# Shaping a minibinder against YehT

Our target is YehT, a transcriptional regulatory protein from the Bacteroidota/Chlorobiota group. The site combines a patch around one of its helices with a stretch near the end of the chain, which runs from a proline-rich loop through a hydrophobic helix into a strand.

Here is the target: MKTWKTVIIDDEQLARQRLKRLLKPFDEFEIIGEAANGADGLEQIELLKPELIFLDIEMPVLNGFEMLSRLQHQPKVIFTTAYDQYAIKAFEEDSIDYLLKPIETERLEKTVKKLHLTMQQPAPSLPIEALMKQLMVKKEIKTLTVKIGDKILLIKLDDIIYIEAEDKYVFLHTADGKKHLTDFTISGLEEKLPERFARIHRSTLINTDCIKEIRRGFNGALVFMMNNVAGSKLTSSRSNGEVLRERFDI

And here is our starting minibinder, 87 residues long: SNETYYSLGKPITRRQYEFLVALLLEAEKEWNRLMRRVENGDDLDEIIKETDDFIKYLERKGRKDDFILLIIMFFRQLKAWVKRLKQ

Structure prediction before any mutation:
């Protein structure tokens, strides 16, 4: 049975203990050391010469990238991260292995299968496409267009208080109290619009910059009081309420 | 429309973005050149030295930039691999 001599590098003890528990069912890993920071990690890697490391990207003192740049011994690296919107996610297919915290067994199983293939790879590769994706240009839209017969209206996102589907029609509700029919779906708008437009219900997006007050509703729902003149009152679903409580720290 | 530039999920200036793109393309060219030398059976000690020289070049461009440090990591892996080919 071939095992991979492994070091775990993460500044949080609970994260290291959880990873060790998750790795235990897999016979491939032999944990030979741990480190809580990049400086200790560098020393441990050079001393123990592991074949594999799990490395937390965001560590105090010496971050994971700084540590890696100083290494003479070159282990296989599996990055760990708490933030799924981090651009490193683009590496997951072919170039750099990463695991999103909290680490799930299914994701770890896929990583182990990939490791069986990559631990024997004789030549390194430079993942140019994945690296280029880490250098992003984001162009923010500032308006939505609405067609009314021959007219085209440009509706500023800052003027939109909320967006709501009524039957098969989707309406942009603006600060002036008007509503404008759009051809976009709620799901399409959720994907297209900046993150300040949050989905609170299958039929409803709100502009979070326009929230005056948030109250608890029934059974874990949230009630949003908007700051428009009409004082619009919008209630979340229970499932979206859970996500929204985390987003707003309530 | 306004454009915002990012490196590894962190906002950067347009000038830094253009610099990192150019540096990455330069690194790609050097990587391909070094790999072709290995494939051609050229002197491995020379290739190791050239890899080291490029790592030092990258360090002068920005030892504290995480994206540059990531590129350096790959070139250190190349150096280690070429060293193993000598054995």
């Amino acid at each position: 049975m071939k095992t991979w001599k492994t070091v775990i590098i993460d500044d949080e003890q609970l994260a290291r203990q959880r990873l060790k528990r998750l790795l235990k069912p897999f016979d491939e890993f032999e944990i030979i050391g741990e480190a809580a920071n990049g400086a200790d990690g560098l020393e441990q890697i050079e001393l123990l010469k592991p074949e594999l490391i799990f490395l937390d990207i965001e560590m105090p003192v010496l971050n994971g990238f700084e540590m890696l740049s100083r290494l003479q011994h070159q282990p296989k690296v599996i990055f760990t991260t708490a933030y799924d919107q981090y651009a490193i996610k683009a590496f997951e297919e072919d170039s750099i292995d990463y695991l999103l915290k909290p680490i799930e067994t299914e994701r770890l199983e896929k990583t182990v299968k990939k490791l069986h293939l990559t631990m024997q790879q004789p030549a390194p590769s430079l993942p140019i496409e994945a690296l280029m994706k880490q250098l992003m240009v984001k162009k923010e839209i500032k308006t939505l267009t609405v067609k009314i017969g021959d007219k085209i209206l440009l509706i500023k996102l800052d003027d939109i208080i909320y967006i709501e589907a009524e039957d098969k029609y989707v309406f942009l509700h603006t600060a002036d109290g008007k509503k404008h029919l759009t051809d976009f779906t709620i799901s399409g708008l959720e994907e297209k619009l900046p993150e300040r437009f949050a989905r609170i219900h299958r039929s409803t997006l709100i502009n979070t910059d326009c929230i005056k007050e948030i109250r608890r509703g029934f059974n874990g729902a949230l009630v949003f009081m908007m700051n428009n003149v009409a004082g619009s009152k919008l209630t979340s679903s229970r499932s979206n309420g859970e996500v929204l409580r985390e987003r707003f720290d309530i | 429309s306004n454009e915002t530039y990012y490196s590894l999920g962190k906002p950067i200036t347009r000038r830094q973005y253009e610099f990192l793109v150019a540096l990455l393309l330069e690194a790609e060219k050097e990587w391909n050149r070094l790999m072709r030398r290995v494939e051609n059976g050229d002197d491995l000690d020379e290739i190791i030295k050239e890899t080291d020289d490029f790592i030092k070049y990258l360090e002068r461009k920005g030892r504290k930039d995480d994206f540059i440090l990531l590129i350096i990591m790959f070139f250190r892996q190349l150096k280690a691999w070429v060293k193993r080919l000598k054995q």

All the structures and binding effects we discuss are computed, not measured.

The binder pairs its first strand with target Met136 through Lys138. Its first and third helices meet the target's proline-rich loop and hydrophobic helix, and the third also reaches the patch around target Phe65. We compare each mutant with the parent sequence, meaning the best design so far.

## 1. F74I

We begin in the binder's third helix, where Phe74 rests against target Ile96, Leu126, Pro127 and Leu131. Our model suggests that F74I does not appreciably affect recognition of the target. Isoleucine keeps those partners, although some contacts shift elsewhere, so an aromatic ring seems dispensable here. The parent sequence keeps phenylalanine.

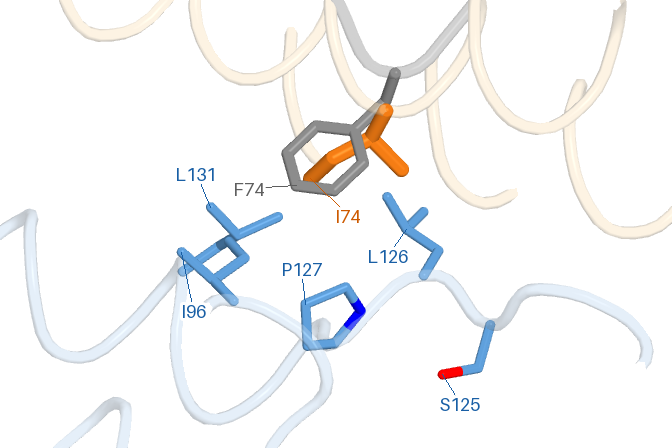
F74I, with the old side chain gray, the new one orange, and target Ile96, Ser125, Leu126, Pro127 and Leu131 blue. In every panel, a dashed line is a polar contact in that particular model; the text follows the consensus of the predictions, so the two can differ.

## 2. W81Y and R84V

Further along that helix, Trp81 lies against target Pro122, Ala123 and Pro124 and hydrogen-bonds to the Pro122 backbone, while binder Arg84 has no lasting partner. Together, W81Y and R84V likely make a tighter binder, and we carry both forward. Tyrosine covers the same loop without the hydrogen bond, and valine makes no steady contact. The contacts do not explain the gain, and we cannot credit either substitution alone.

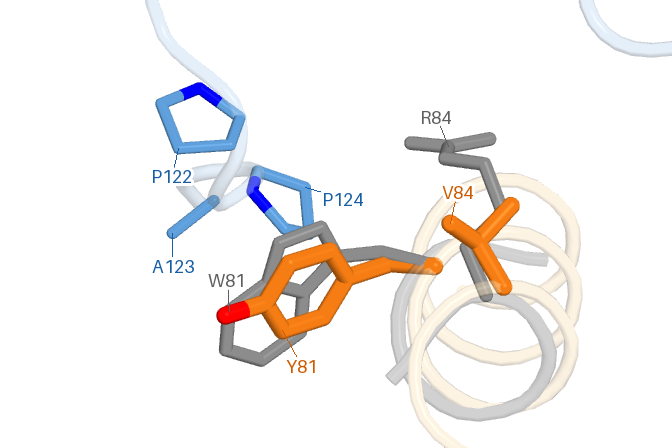
W81Y and R84V with target Pro122, Ala123 and Pro124.

## 3. Y17H

In the binder's first helix, Tyr17 touches target Leu135 and Val137. For the Y17H mutant, predicted binding stays about the same. Histidine keeps both neighbors and adds a hydrogen bond to the Leu135 backbone, which may merely replace a bond to water. We stay with tyrosine.

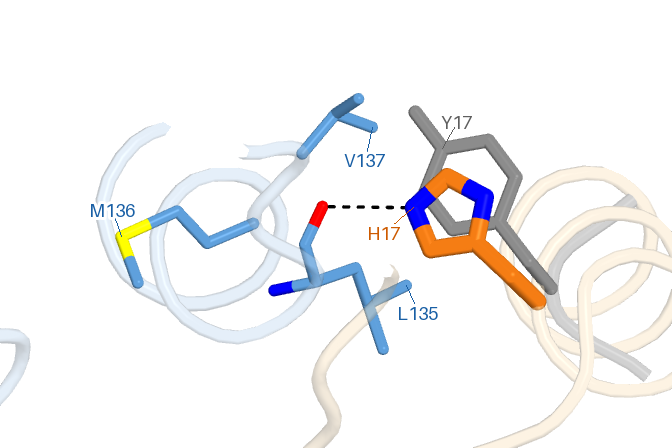
Y17H beside target Leu135, Met136 and Val137.

## 4. W31F and L70R

Now the binder is changed by W31F and L70R. Trp31, in its first helix, covers target Pro124, Ser125 and Leu126; Leu70, in its third, meets target Phe65 and Leu131. What follows for binding is a predicted impairment, so we keep neither.

Phenylalanine preserves the loop contacts. Arginine retains leucine's partners, reaches target Tyr98, and forms a salt bridge with Asp97 and a hydrogen bond with Gln134. Burying a charge among hydrophobic residues may cost more than these bonds repay, though the smaller ring at position 31 could also matter.

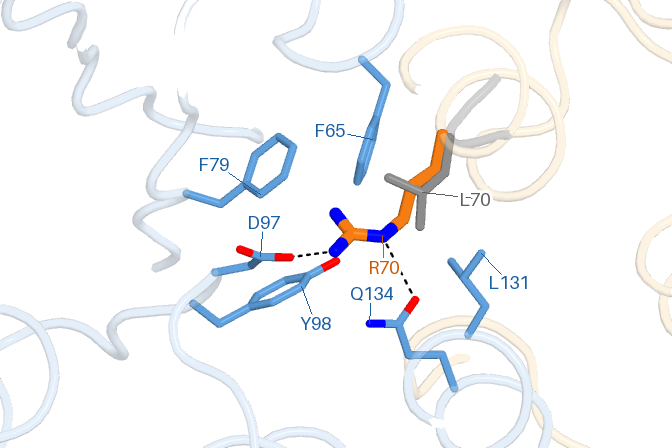
L70R among target Phe65, Phe79, Asp97, Tyr98, Leu131 and Gln134.

## 5. Q77R

Gln77, in the binder's third helix, leans on target Gln74. The Q77R mutant is classed as affinity-neutral in the prediction. Arginine touches the same residue and gains no bond, so its charge apparently adds little in this setting. The parent sequence stands.

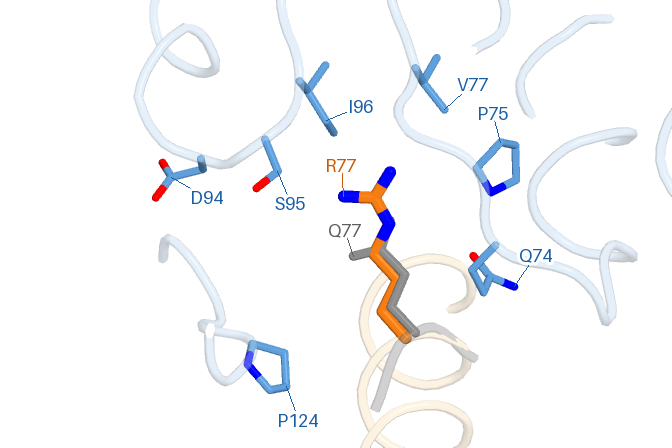
Q77R with target Gln74, Pro75, Val77, Asp94, Ser95, Ile96 and Pro124.

## 6. E28M and D66F

Glu28, in the binder's first helix, touches target Ile128. Asp66, in its third, hydrogen-bonds to target Asn63 and contacts Phe65. Our model suggests that E28M with D66F hinders recognition of the target.

Methionine still reaches Ile128, but the new phenylalanine finds no stable partner, and binder Leu8, Leu24 and Leu25 also lose contacts. Losing aspartate's polar anchor is a plausible cause, although this pair does not isolate it. We discard both.

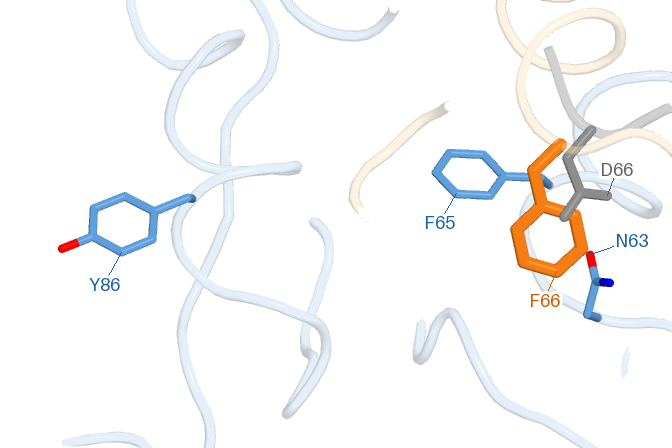
D66F near target Asn63, Phe65 and Tyr86.

## 7. M73A and Q77R

In the binder's third helix, Met73 contacts target Leu68, and Gln77 contacts target Gln74. Combining M73A with Q77R likely gives a tighter binder, and this becomes the parent sequence.

Alanine still touches Leu68. Arg77 keeps Gln74 and now hydrogen-bonds to the backbone of target Pro75, while binder Arg76 gains contact with target Arg70. Since Q77R alone is neutral, M73A appears to matter, by itself or in concert with arginine. Perhaps the smaller side chain lets the helix settle closer.

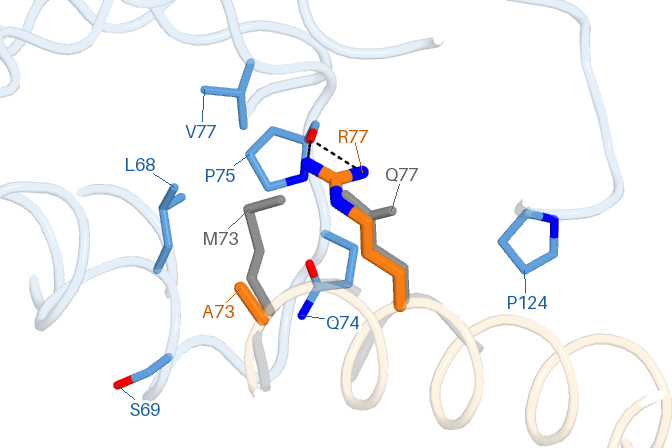
M73A and Q77R with target Leu68, Ser69, Gln74, Pro75, Val77 and Pro124.

## 8. L69I

One helical turn back, binder Leu69 spans target Phe65, Glu66 and Ser69. For the L69I mutant, binding is expected to deteriorate. Isoleucine reaches only Phe65, and the hydrogen bond from binder Asp66 to target Asn63 is among the losses nearby. Branching closer to the backbone probably spoils the fit, even at equal size. Leucine stays.

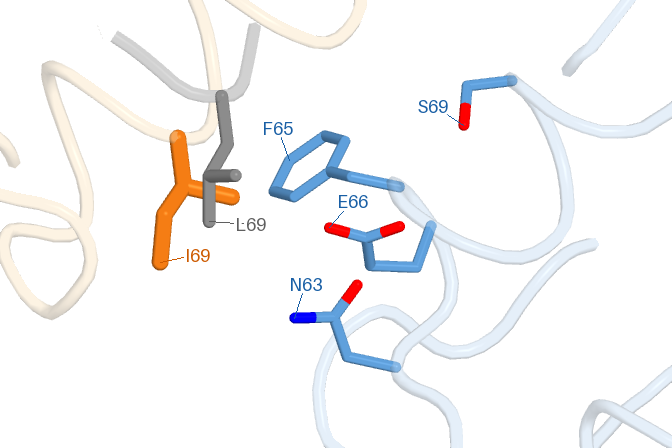
L69I beside target Asn63, Phe65, Glu66 and Ser69.

## 9. Y17H

The updated parent sequence is changed by Y17H, replacing the tyrosine that lies on target Leu135 and Val137. The computed result is essentially no net effect on binding. Histidine again holds both contacts and bonds to the Leu135 backbone, suggesting that either ring serves. We retain tyrosine.

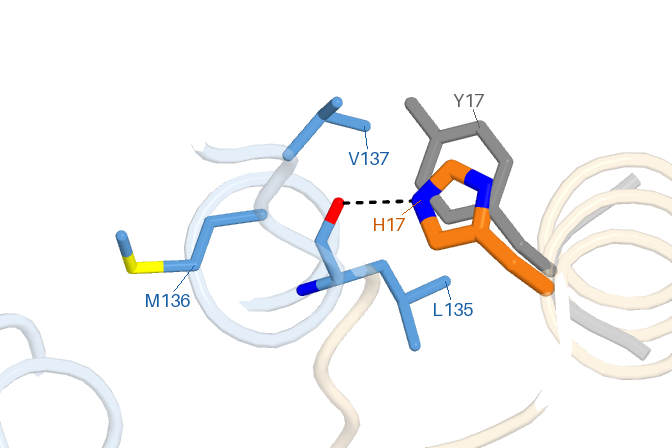
Y17H with target Leu135, Met136 and Val137.

## 10. L70R and L78V

In the binder's third helix, Leu70 now nestles among target Phe65, Phe91 and Leu131, while Leu78 only grazes target Pro124. The mutant carrying L70R and L78V is predicted to be strongly affinity-reducing, and we set it aside.

No reliable bound arrangement emerges, so we cannot interpret new contacts. Both mutants containing L70R fare worse, which suggests that charge is unwelcome here, but each carries a second substitution.

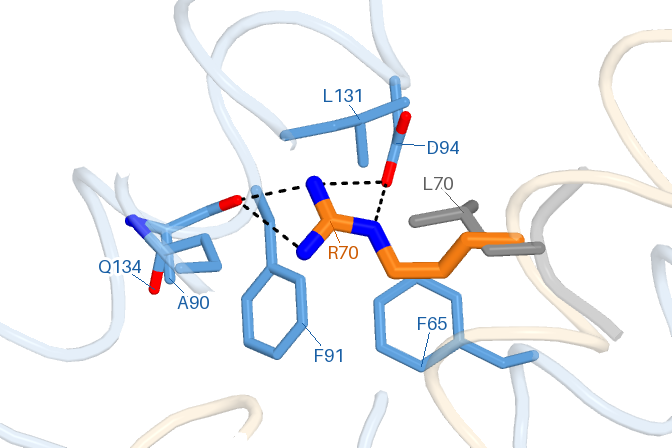
L70R with target Phe65, Ala90, Phe91, Asp94, Leu131 and Gln134.

## 11. L25I and M35R

In the binder's first helix, Leu25 touches target Met132, and Met35 brushes target Pro124. Our model suggests that L25I with M35R leaves recognition about the same. Isoleucine loses Met132, while arginine hydrogen-bonds to the Pro124 backbone. The effects may cancel, or both may be small. Neither substitution is carried forward.

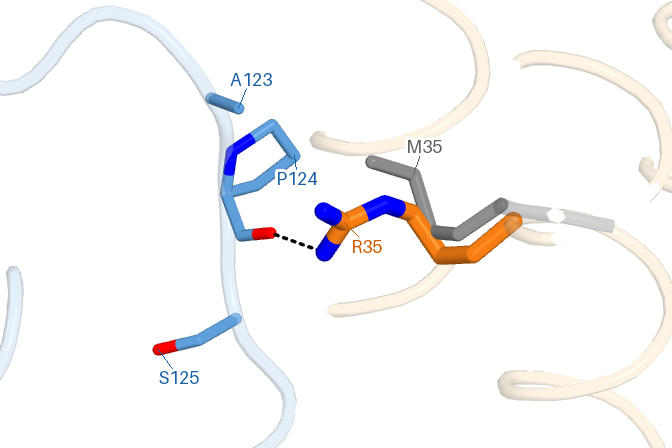
M35R near target Ala123, Pro124 and Ser125.

## 12. G9I and A73Y

Gly9, in the loop after the binder's first strand, scarcely reaches target Gln85, and binder Ala73 sits against target Leu68. G9I with A73Y likely makes a looser binder, so the parent sequence stands.

Both new side chains find extra partners: isoleucine meets target Tyr83 and Gln85, and tyrosine adds target Val77. Yet binder Ile72 loses target Ser69, and binder Arg76 loses target Arg70. Bulk at position 73 may push the helix outward, though losing glycine's flexibility could also contribute.

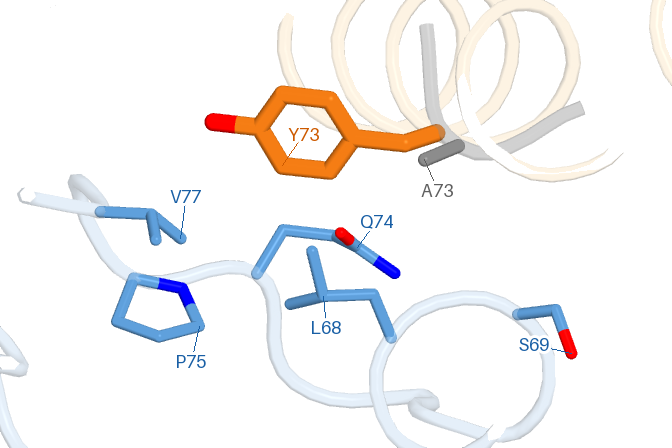
A73Y among target Leu68, Ser69, Gln74, Pro75 and Val77.

## 13. Y17A and E28P

Back in the first helix, binder Tyr17 covers target Leu135 and Val137, and binder Glu28 meets target Ile128. With Y17A and E28P, modelled binding deteriorates, and we keep neither.

Alanine loses the ring's contacts. Proline still touches Ile128, but binder Val21 and Leu25 let go of target Met132. Proline cannot donate a backbone hydrogen bond, so helix distortion, lost packing or both could be responsible.

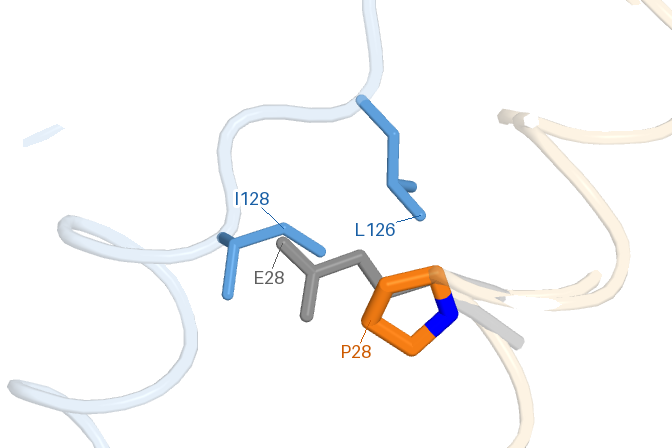
E28P beside target Leu126 and Ile128.

## 14. L85K

The binder is changed by L85K, near the end of its third helix, where leucine has no persistent target contact. What follows is a predicted enhancement of binding, and lysine joins the parent sequence. It has no steady partner either, so contacts do not explain the result. A charged side chain may simply suit this position's surroundings better.

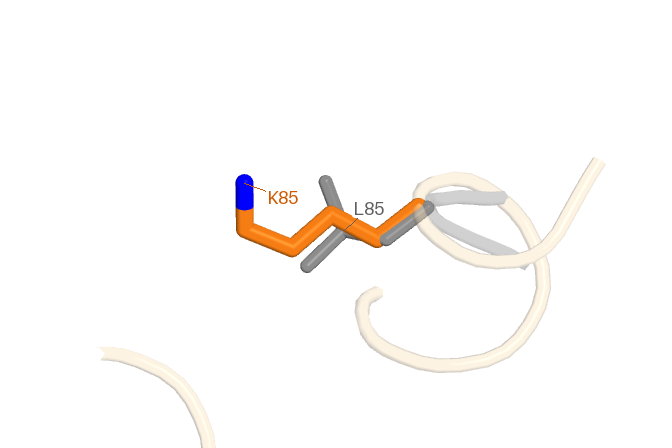
L85K, with no target residue close enough to be drawn.

## 15. R77Y

Binder Arg77 lies along target Gln74 and hydrogen-bonds to the Pro75 backbone. The prediction classes R77Y as strongly affinity-reducing. Tyrosine abandons both partners for target Pro124. Further away, binder Lys10 loses a salt bridge to target Glu58, and binder Asp66 loses target Asn63 and Phe65. Arginine may help seat the wider interface, and we keep it.

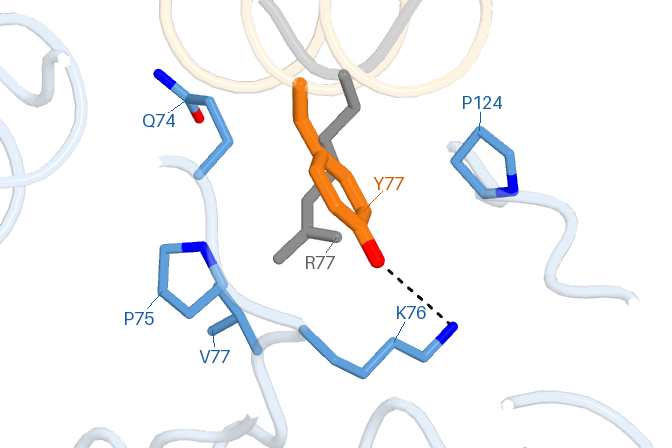
R77Y with target Gln74, Pro75, Lys76, Val77 and Pro124.

## 16. E28F and Y81A

Binder Glu28 touches target Ile128, and binder Tyr81 stretches across target Pro122, Ala123 and Pro124. With E28F and Y81A, predicted binding deteriorates sharply, so we adopt neither.

Phenylalanine adds target Leu126, but alanine holds only Pro124, and the binder's Lys10 salt bridge disappears. Rings pack well against prolines, making the loss of tyrosine a plausible cause. However, every mutant replacing Glu28 also fares worse, always with another substitution, so we cannot separate the effects.

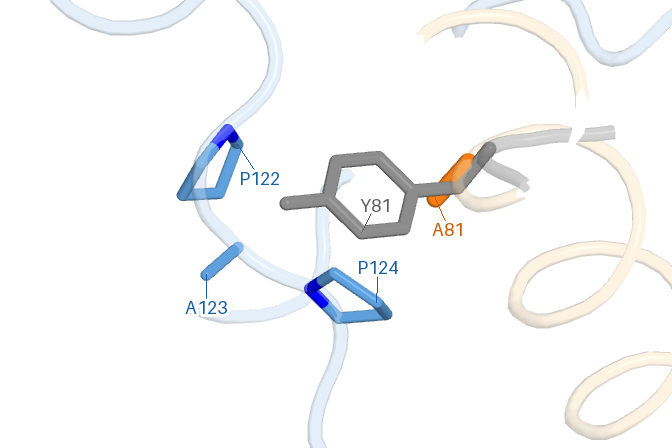
Y81A beside target Pro122, Ala123 and Pro124.

## What this target wants

Our best design is mutant 14, which carries M73A, Q77R, W81Y, R84V and L85K. It is predicted to bind far better than the starting design, with a confidently modelled interface.

Its sequence is: SNETYYSLGKPITRRQYEFLVALLLEAEKEWNRLMRRVENGDDLDEIIKETDDFIKYLERKGRKDDFILLIIAFFRRLKAYVKVKKQ

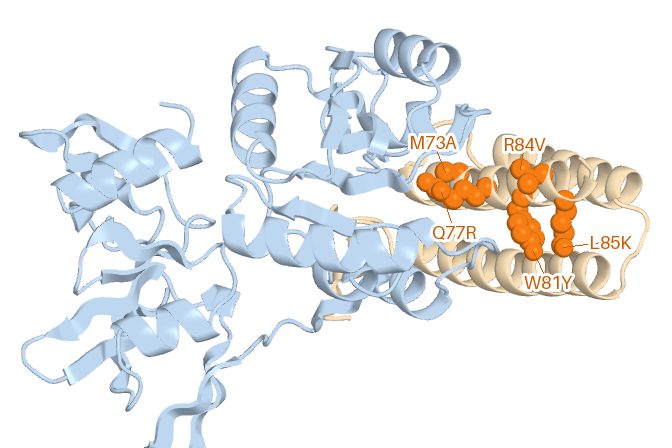
The final complex, with the target pale blue, the binder pale orange, and side chains that differ from the start as orange spheres.

The predictions favor a binder that pairs its backbone, at positions 2, 4, 6 and 8, with the target stretch from Gln134 to Glu140. Alongside, hydrophobic binder residues Leu20, Val21, Leu24, Phe67, Leu70 and Phe74 cover the surface around target Leu131, Met132 and Leu135. Binder position 74 also accepts isoleucine, and position 17 takes tyrosine or histidine. Aromatic rings at binder positions 31 and 81 cover the proline-rich loop.

Along the binder's third helix, the favored combination is aspartate at 66, leucine at 69, a small residue at 73, and arginines at 76 and 77 that bond to the target backbone. Away from the contacts, lysine is preferred to leucine at 85.

The predictions argue most directly against isoleucine at 69 and tyrosine at 77. Paired substitutions also caution against charge at 70, large rings at 66 or 73, alanine at 17 or 81, and replacing Glu28. Overall, they favor side chains that preserve the fit of their neighbors, since an extra contact alone does not reliably improve modelled binding.